Side-chain substitutions in a minibinder against an isochorismatase hydrolase

The target was an isochorismatase hydrolase from Planctomycetaceae, possibly a single domain of the full protein. Its site combined a stretch near the N-terminus with helix, strand and loop residues from further along the chain.

Target sequence: MSNYVRSAQLASPDQCFVVVSDIQDRLMEVLPDREHLLERSQMLLEGAKLLSIPIVGTEQYPQGLGETVPEIQPYLDNPPAKKRFSCVEALDIPPAAEREDGRFRAVIVGIEAHICVQQTAFDLLSLGYEVIIPADAIDSISESDWHLALRRMESAGMTVTSVQSLLFEWCETAEHPQFKAISRLVQGKV

Starting sequence of the 93-residue minibinder: SKRRRFTRDRLLVMKSFLQRYVDRVAPDVVENMGKNLLALMKKHGIATPDMIERLKKALDAFQKGEMSTKDFAKFLIELLKEVLEKYFPGEQN

Backbone model:
Amino acid sequence: MSNYVRSAQLASPDQCFVVVSDIQDRLMEVLPDREHLLERSQMLLEGAKLLSIPIVGTEQYPQGLGETVPEIQPYLDNPPAKKRFSCVEALDIPPAAEREDGRFRAVIVGIEAHICVQQTAFDLLSLGYEVIIPADAIDSISESDWHLALRRMESAGMTVTSVQSLLFEWCETAEHPQFKAISRLVQGKV
Amino acid sequence: SKRRRFTRDRLLVMKSFLQRYVDRVAPDVVENMGKNLLALMKKHGIATPDMIERLKKALDAFQKGEMSTKDFAKFLIELLKEVLEKYFPGEQN
């Protein structure tokens, strides 16, 4: 019999949900490396789907910024439009203690790191969530704003990680039923 | 059970966060953590009446400016330790 007790710092899939912030046509057009952000976001979202982790997302002022890009659209169900930079209001996210599904770990992907992502992250922290930031699945037009946002969020007690690190954290062991699918996903196989 | 494991992990994450950031946690964050802890205690029955009363009094004192952010964070850490020891003995990691 194993005496192993998994650290509470390591996330399980049934404790998490994913917020997709504003991955929209016009915003993506101006990013310095849109292909990388899409690859990492799709990797995380496909992993979340494989692991039955809920995904929600928003569109910032889609009249001016366009709709969610085709690569991300399949993961979202009619994402609400907003003009407030934080996603929390548009998604009607309750305090963590009031969630019926008990999911208290919020994973944020999207753009821009220092605007909608950061403001959403701080609102979620205030609502009692652990906030998890896969740094390679958020981006800003300016690299310095990306760095400053990450430093600020980490300093406030949010978890900064990577998409690959989180996917394998969710699997926990190589014996997970979805390990083979997750491994193929990380290796870039479709 | 899944619900028991979720509750344990929430408390452990909350305690770890406060222990690490006690000197720089924002007042609104620590206040909302106190409110969320109170809600969890009531919802899942993981507190004695004394624990609930102490938390209510400390939260009220903090909201009135009678307790510093650091002192309220320290109070929450100690209360979390008590809850974890009573309701989740030997399960802290």
């Amino acid at each position: 019999m194993s005496n192993y007790v998994r650290s509470a710092q390591l996330a399980s899939p049934d404790q998490c949900f994913v917020v997709v912030s504003d991955i929209q046509d016009r915003l993506m057009e101006v990013l310095p490396d849109r292909e990388h952000l899409l690859e990492r976001s799709q990797m995380l979202l496909e992993g979340a789907k494989l692991l039955s982790i809920p995904i929600v997302g928003t569109e910032q002022y889609p009249q001016g910024l366009g709709e969610t890009v085709p690569e991300i659209q399949p993961y979202l169900d009619n994402p609400p439009a907003k003009k407030r930079f934080s996603c929390v209001e548009a998604l009607d996210i309750p305090p963590a203690a009031e969630r019926e599904d008990g999911r208290f770990r919020a994973v944020i992907v999207g753009i821009e790191a220092h605007i909608c992502v950061q403001q959403t992250a701080f609102d979620l922290l205030s609502l009692g969530y652990e906030v998890i930031i896969p740094a390679d699945a958020i981006d800003s037009i300016s690299e310095s704003d990306w760095h400053l946002a990450l430093r600020r969020m980490e300093s406030a007690g949010m978890t900064v990680t990577s998409v690959q690190s989180l996917l394998f954290e969710w699997c926990e062991t190589a014996e997970h039923p979805q390990f083979k699918a997750i491994s193929r996903l990380v290796q870039g196989k479709v | 059970s899944k619900r028991r494991r979720f509750t344990r992990d929430r408390l452990l994450v909350m305690k770890s966060f406060l222990q690490r950031y006690v000197d720089r946690v924002a007042p609104d964050v620590v206040e909302n953590m106190g409110k969320n802890l109170l809600a969890l205690m009531k919802k899942h029955g993981i507190a004695t009446p004394d624990m609930i009363e102490r938390l209510k009094k400390a939260l009220d004192a903090f909201q009135k400016g009678e307790m510093s952010t650091k002192d309220f964070a320290k109070f929450l850490i100690e209360l979390l330790k008590e809850v974890l020891e009573k309701y989740f003995p030997g399960e802290q990691n």

The binder faced the site mainly through its first two helices. Nothing was measured experimentally: all structures and binding effects were computational predictions. Each variant was built on the baseline, meaning the best design so far, and compared with it.

The first variant was p.Lys2Arg/p.Phe17Pro. In binder helix 1, Lys2 had rested against target Asp14, and Phe17 against target Leu125 and Gly157. Predicted affinity fell sharply, and the pair was dropped. Arg2 hydrogen-bonded to the backbone of target Asp101, Pro17 only grazed Gly157, and helix 2 lost hydrogen bonds to target Ser126 and Leu127. Proline lacks a backbone NH and disrupts helices, making it the likelier culprit, although it was not tested alone.

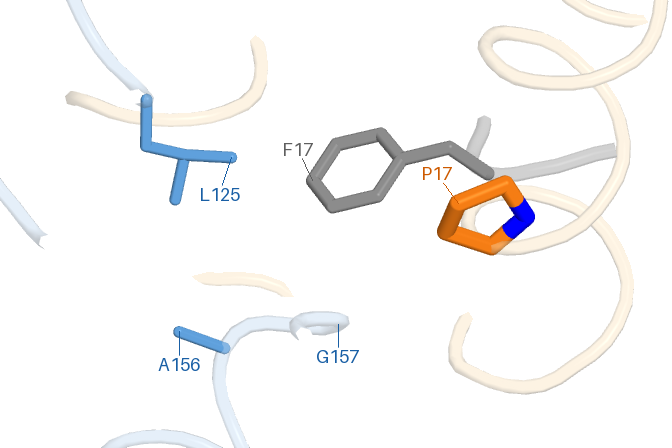
The p.Phe17Pro substitution, with the old side chain in gray, the new one in orange, and target Leu125, Ala156 and Gly157 in blue. Only one of the repeated predictions is pictured each time, with dashes for its possible hydrogen bonds; the discussion ignores those that don't recur across predictions.

In helix 2, p.Asn32Arg replaced an asparagine that touched target Ser126 and hydrogen-bonded to its backbone. The variant scored level with the baseline and was not kept. Arg32 lay along target Pro95, Ser126 and Leu127, but the original hydrogen bond disappeared, as did one from binder Asn36 to the Leu127 backbone. The broader packing may have offset those losses.

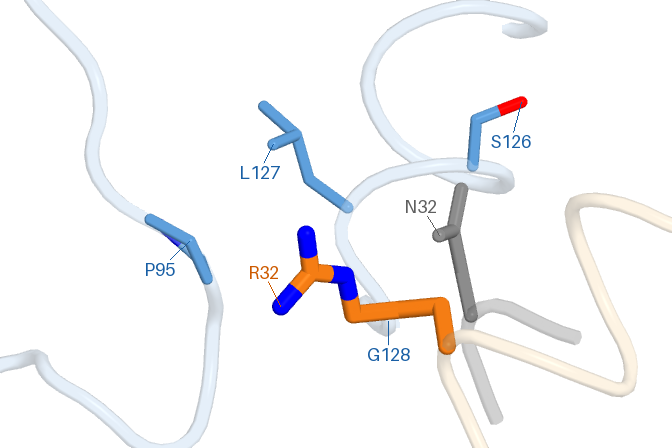
The p.Asn32Arg substitution beside target Pro95, Ser126 and Leu127.

The same asparagine, with its bond to target Ser126, was exchanged in p.Asn32Leu. The predicted effect was negative. Leu32 touched target Ser126 and Leu127 and gave up the same hydrogen bonds as arginine, while binder Val29 lost contact with target Leu125. The shorter leucine did not reach target Pro95 and perhaps offered too little in return.

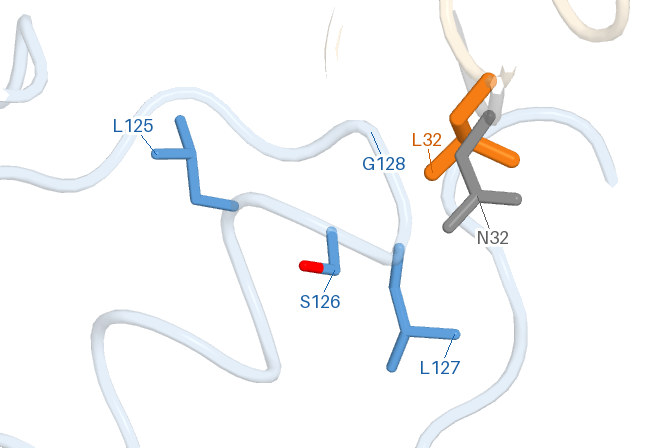
The p.Asn32Leu substitution with target Leu125, Ser126 and Leu127.

Next, p.Arg24Lys altered a binder loop residue that only brushed target Ser155. Predicted affinity held steady, and the baseline stood. Lys24 hydrogen-bonded to the side chain and backbone of Ser155, and binder Val13 gained contact with target Phe104. Such hydrogen bonds compete with water, which may explain their small value here.

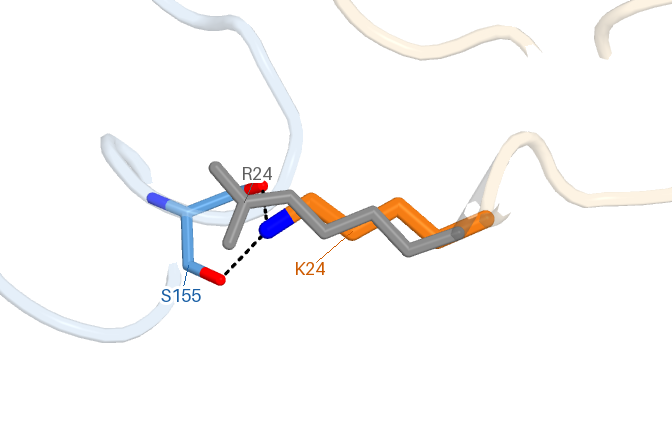
The p.Arg24Lys substitution near target Ser155.

In p.Phe17Ile/p.Glu91Lys, the binder gave up the ring lying against target Leu125 and Gly157, along with a loop glutamate that skimmed target Val5. This variant scored below the baseline. Lys91 remained marginal, while Ile17 kept only a faint contact with Gly157. Like proline, isoleucine probably could not cover the surface that phenylalanine did, though the charge reversal could also have contributed.

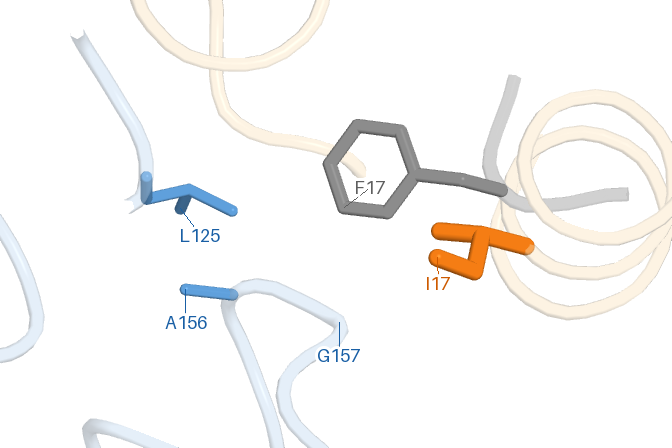
The p.Phe17Ile substitution with target Leu125, Ala156 and Gly157.

The substitution p.Arg10Phe changed a helix 1 arginine that leaned on target Phe104. It brought a large predicted gain and became the baseline. Phe10 contacted both target Ala96 and Phe104. Binder Val13 also met Phe104, and binder Asn36 bonded to the backbone of target Ala97, although binder Tyr21 lost its bond to the backbone of target Glu154. An aromatic ring probably suited this nonpolar patch better than a flexible, charged side chain.

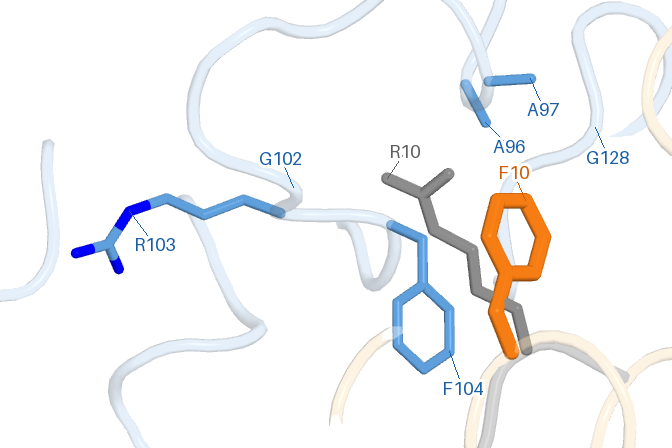
The p.Arg10Phe substitution among target Ala96, Ala97 and Phe104.

With Phe10 in place came p.Arg24Asn/p.Val29Asn. In this baseline, binder Arg24 hydrogen-bonded to the backbone of target Ser155, and Val29 sat against target Leu125. The pair was predicted to be harmful. Asn24 made no lasting contact, Asn29 bonded to target Ser126, and binder Tyr21 regained its bond to target Glu154. Trading a hydrophobic contact for a polar one at position 29 was a plausible cost, but the two effects were not separated.

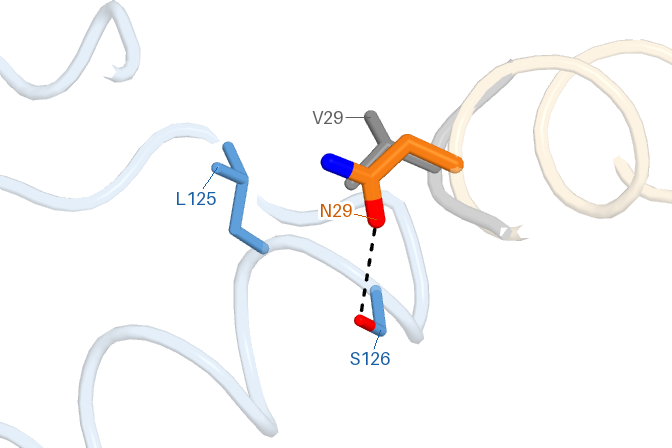
The p.Val29Asn substitution beside target Leu125 and Ser126.

The variant p.Lys2Gly/p.Asp28Tyr replaced a lysine lightly touching target Asp14 and an aspartate hydrogen-bonded to target Ser126. It scored far below the baseline. Neither new residue held a steady contact. Binder Arg5 gained a bond to target Ser12, but binder Val13 and Val29 parted from target Ala8 and Leu125, respectively. Glycine may have loosened helix 1, and bulky tyrosine may have unsettled helix 2.

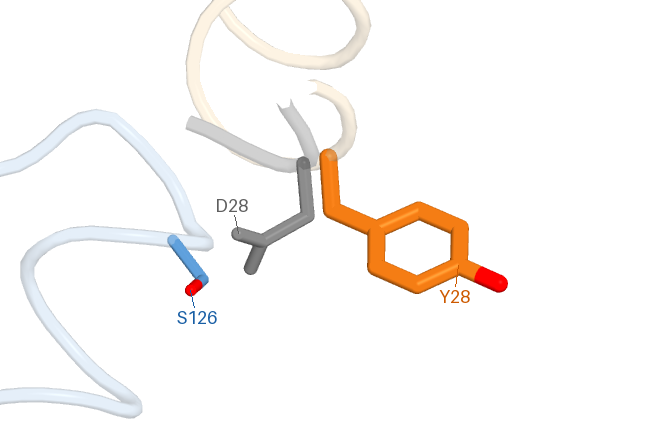
The p.Asp28Tyr substitution near target Ser126.

In p.Phe10Val/p.Asp28Tyr, the outgoing residues were the ring against target Ala96 and Phe104 and, again, the aspartate bonded to target Ser126. The predicted loss was large. Val10 reached only Phe104, and Tyr28 touched Ser126 without a hydrogen bond. Binder Val29 again left target Leu125, and binder Asn36 lost its bond to target Leu127. The recurring Val29 loss suggested that Tyr28 disturbed its neighbours, while the smaller side chain at position 10 may have added to the cost.

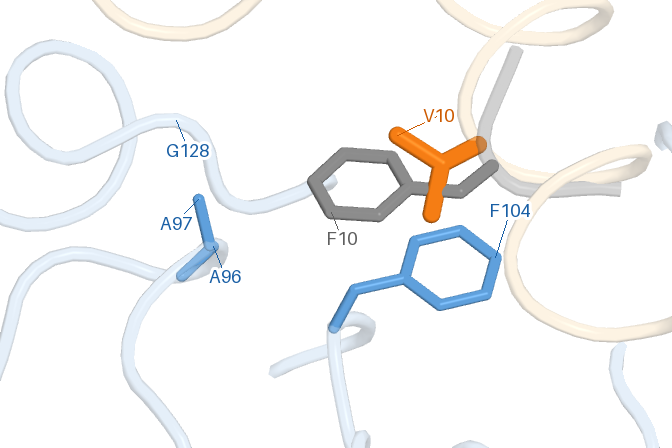
The p.Phe10Val substitution with target Ala96, Ala97 and Phe104.

The pair p.Phe6Asp/p.Asn32Arg removed a ring touching target Asp14, Gln15 and Gly102, together with the asparagine bonded to target Ser126. Predicted affinity rose, and both substitutions entered the baseline. Asp6 hydrogen-bonded to Gln15, despite lying near the like charge of Asp14. Arg32 again spanned target Pro95, Ser126 and Leu127, while binder Asn36 lost its bond to target Ala97. Arg32 alone had been neutral, hinting that Asp6 suited its polar surroundings, but that test used an earlier baseline, so the credit stayed with the pair.

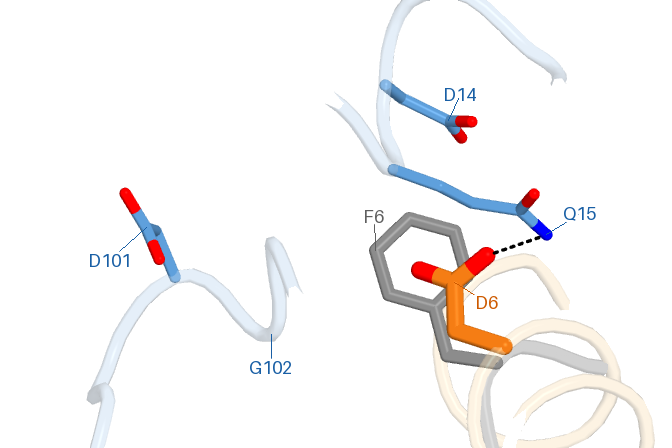
The p.Phe6Asp substitution beside target Asp14, Gln15 and Gly102.

On this new baseline, p.Arg24Lys was tried again, with the arginine once more just grazing target Ser155. The predicted effect was neutral, and arginine stayed. Lys24 bonded to the Ser155 backbone, an interaction that again seemed to be worth little.

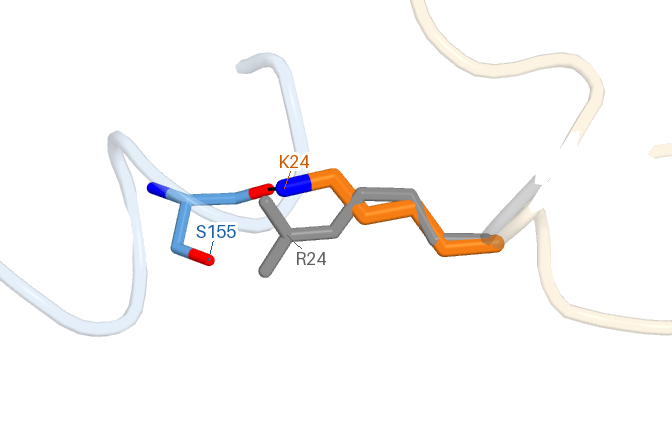
The p.Arg24Lys substitution alongside target Ser155.

The substitution p.Tyr21Met replaced a helix 1 tyrosine resting on target Gly157. It was predicted to be helpful and was carried forward. Met21 contacted target Ala156 as well as Gly157. Its flexible, nonpolar chain probably fitted against these small residues more closely than the rigid ring had.

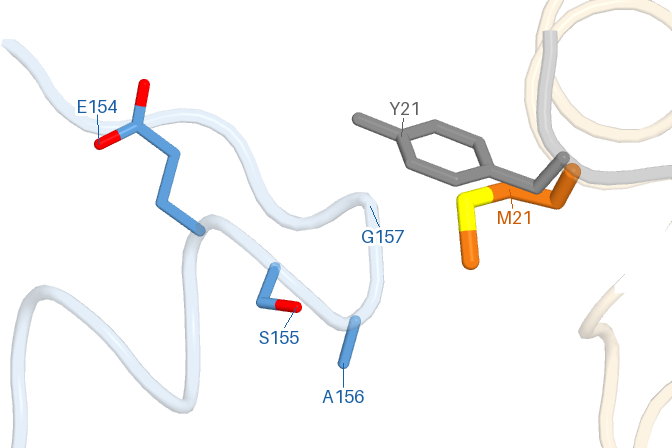
The p.Tyr21Met substitution with target Ser155, Ala156 and Gly157.

In p.Arg5Asn, the binder residue replaced had formed a salt bridge with target Asp14. The variant scored about the same as the baseline and was not adopted. Asn5 had no persistent contact, suggesting that the salt bridge contributed little net benefit.

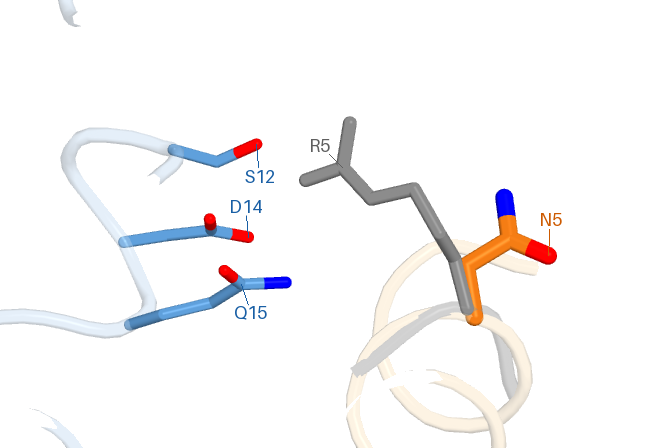
The p.Arg5Asn substitution near target Ser12, Asp14 and Gln15.

Nearby, p.Arg3Ala shortened a binder side chain that had no stable partner on the target. It was predicted to be harmless, leaving the baseline unchanged. Ala3 found no partner either, as expected for a position outside the interface.

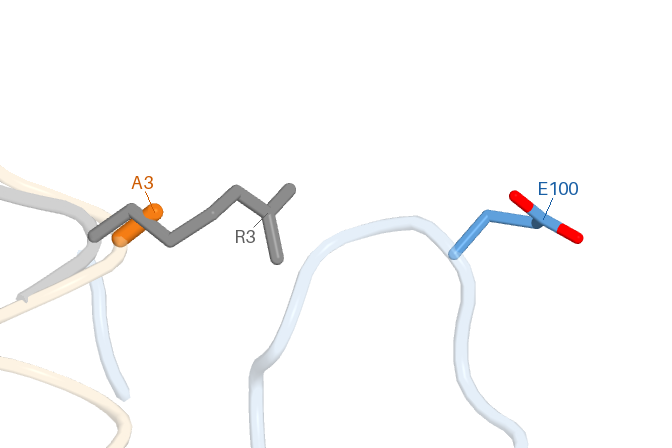
The p.Arg3Ala substitution with target Glu100.

Back in the binder loop, p.Arg24Val replaced the arginine that skimmed target Ser155. Predicted affinity was essentially unchanged, and arginine was retained. Val24 made no steady contact. This tolerance made Asn29 the more likely source of the earlier loss with p.Arg24Asn/p.Val29Asn.

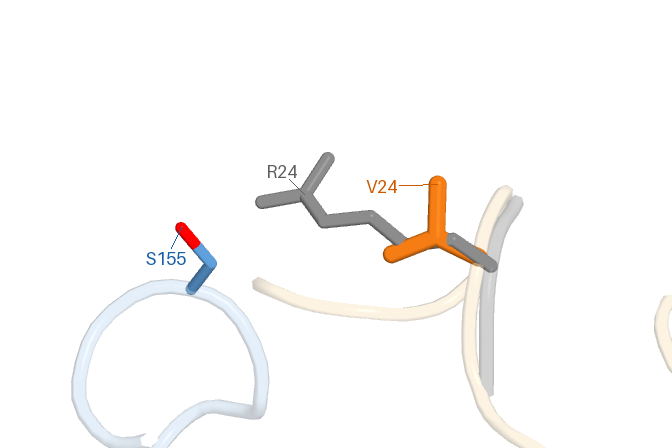
The p.Arg24Val substitution near target Ser155.

The variant p.Phe10His/p.Gln19Glu changed the ring that now touched target Ala96, Ala97 and Phe104, plus a glutamine with no regular target contact. It showed no clear predicted gain or loss and was not kept. His10 still met Ala96 and Phe104, while Glu19 stayed out of the interface. Histidine's flat ring may have preserved most of what phenylalanine supplied, though it was not tested alone.

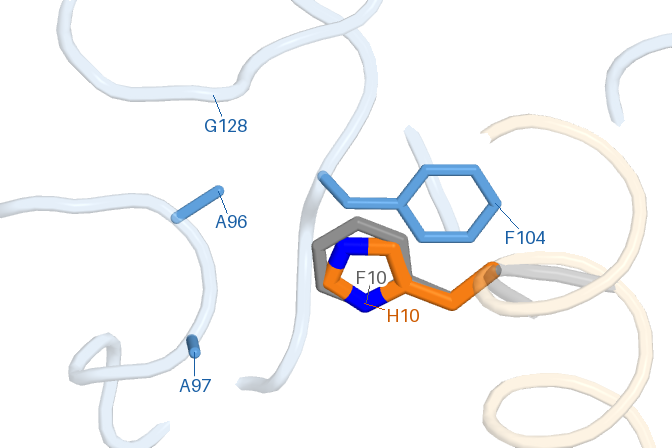
The p.Phe10His substitution among target Ala96, Ala97 and Phe104.

The best design overall carried p.Phe6Asp/p.Arg10Phe/p.Tyr21Met/p.Asn32Arg. It scored far above the start, and its interface was predicted with confidence.

Final sequence: SKRRRDTRDFLLVMKSFLQRMVDRVAPDVVERMGKNLLALMKKHGIATPDMIERLKKALDAFQKGEMSTKDFAKFLIELLKEVLEKYFPGEQN

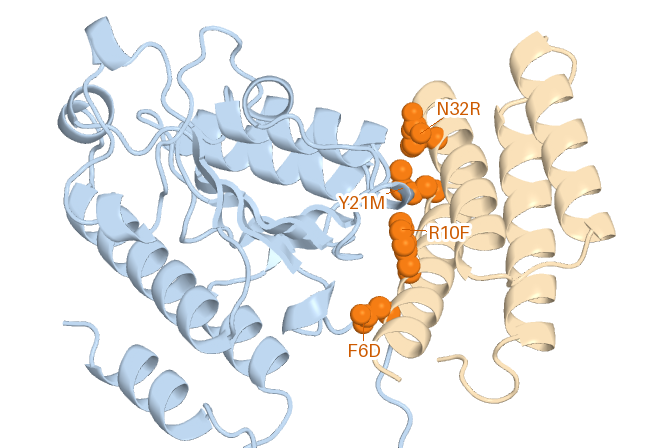
The whole final complex, with the target in pale blue, the binder in pale orange and the side chains that differ from the start as orange spheres.

Against this target, the predictions favored nonpolar coverage of two patches by helix 1. The patch around target Ala96, Ala97 and Phe104 preferred a ring at binder position 10, with phenylalanine best supported and histidine apparently tolerated. The patch at target Leu125, Ala156 and Gly157 favored methionine at position 21 and, judging from paired substitutions, phenylalanine at position 17.

On helix 2, the favored arrangement had Asp28 hydrogen-bonded to target Ser126 and hydrophobic Val29 against target Leu125. A long arginine at position 32, reaching target Pro95, was favored in combination with Asp6 bonded to target Gln15. Binder positions 3, 5 and 24 tolerated the single substitutions tried. The predictions argued against leucine at 32 and, on paired evidence only, against proline or isoleucine at 17, tyrosine at 28, asparagine at 29, and possibly valine at 10 or glycine at 2. Extra hydrogen bonds at the edge of the site counted for less than well-fitted nonpolar contacts.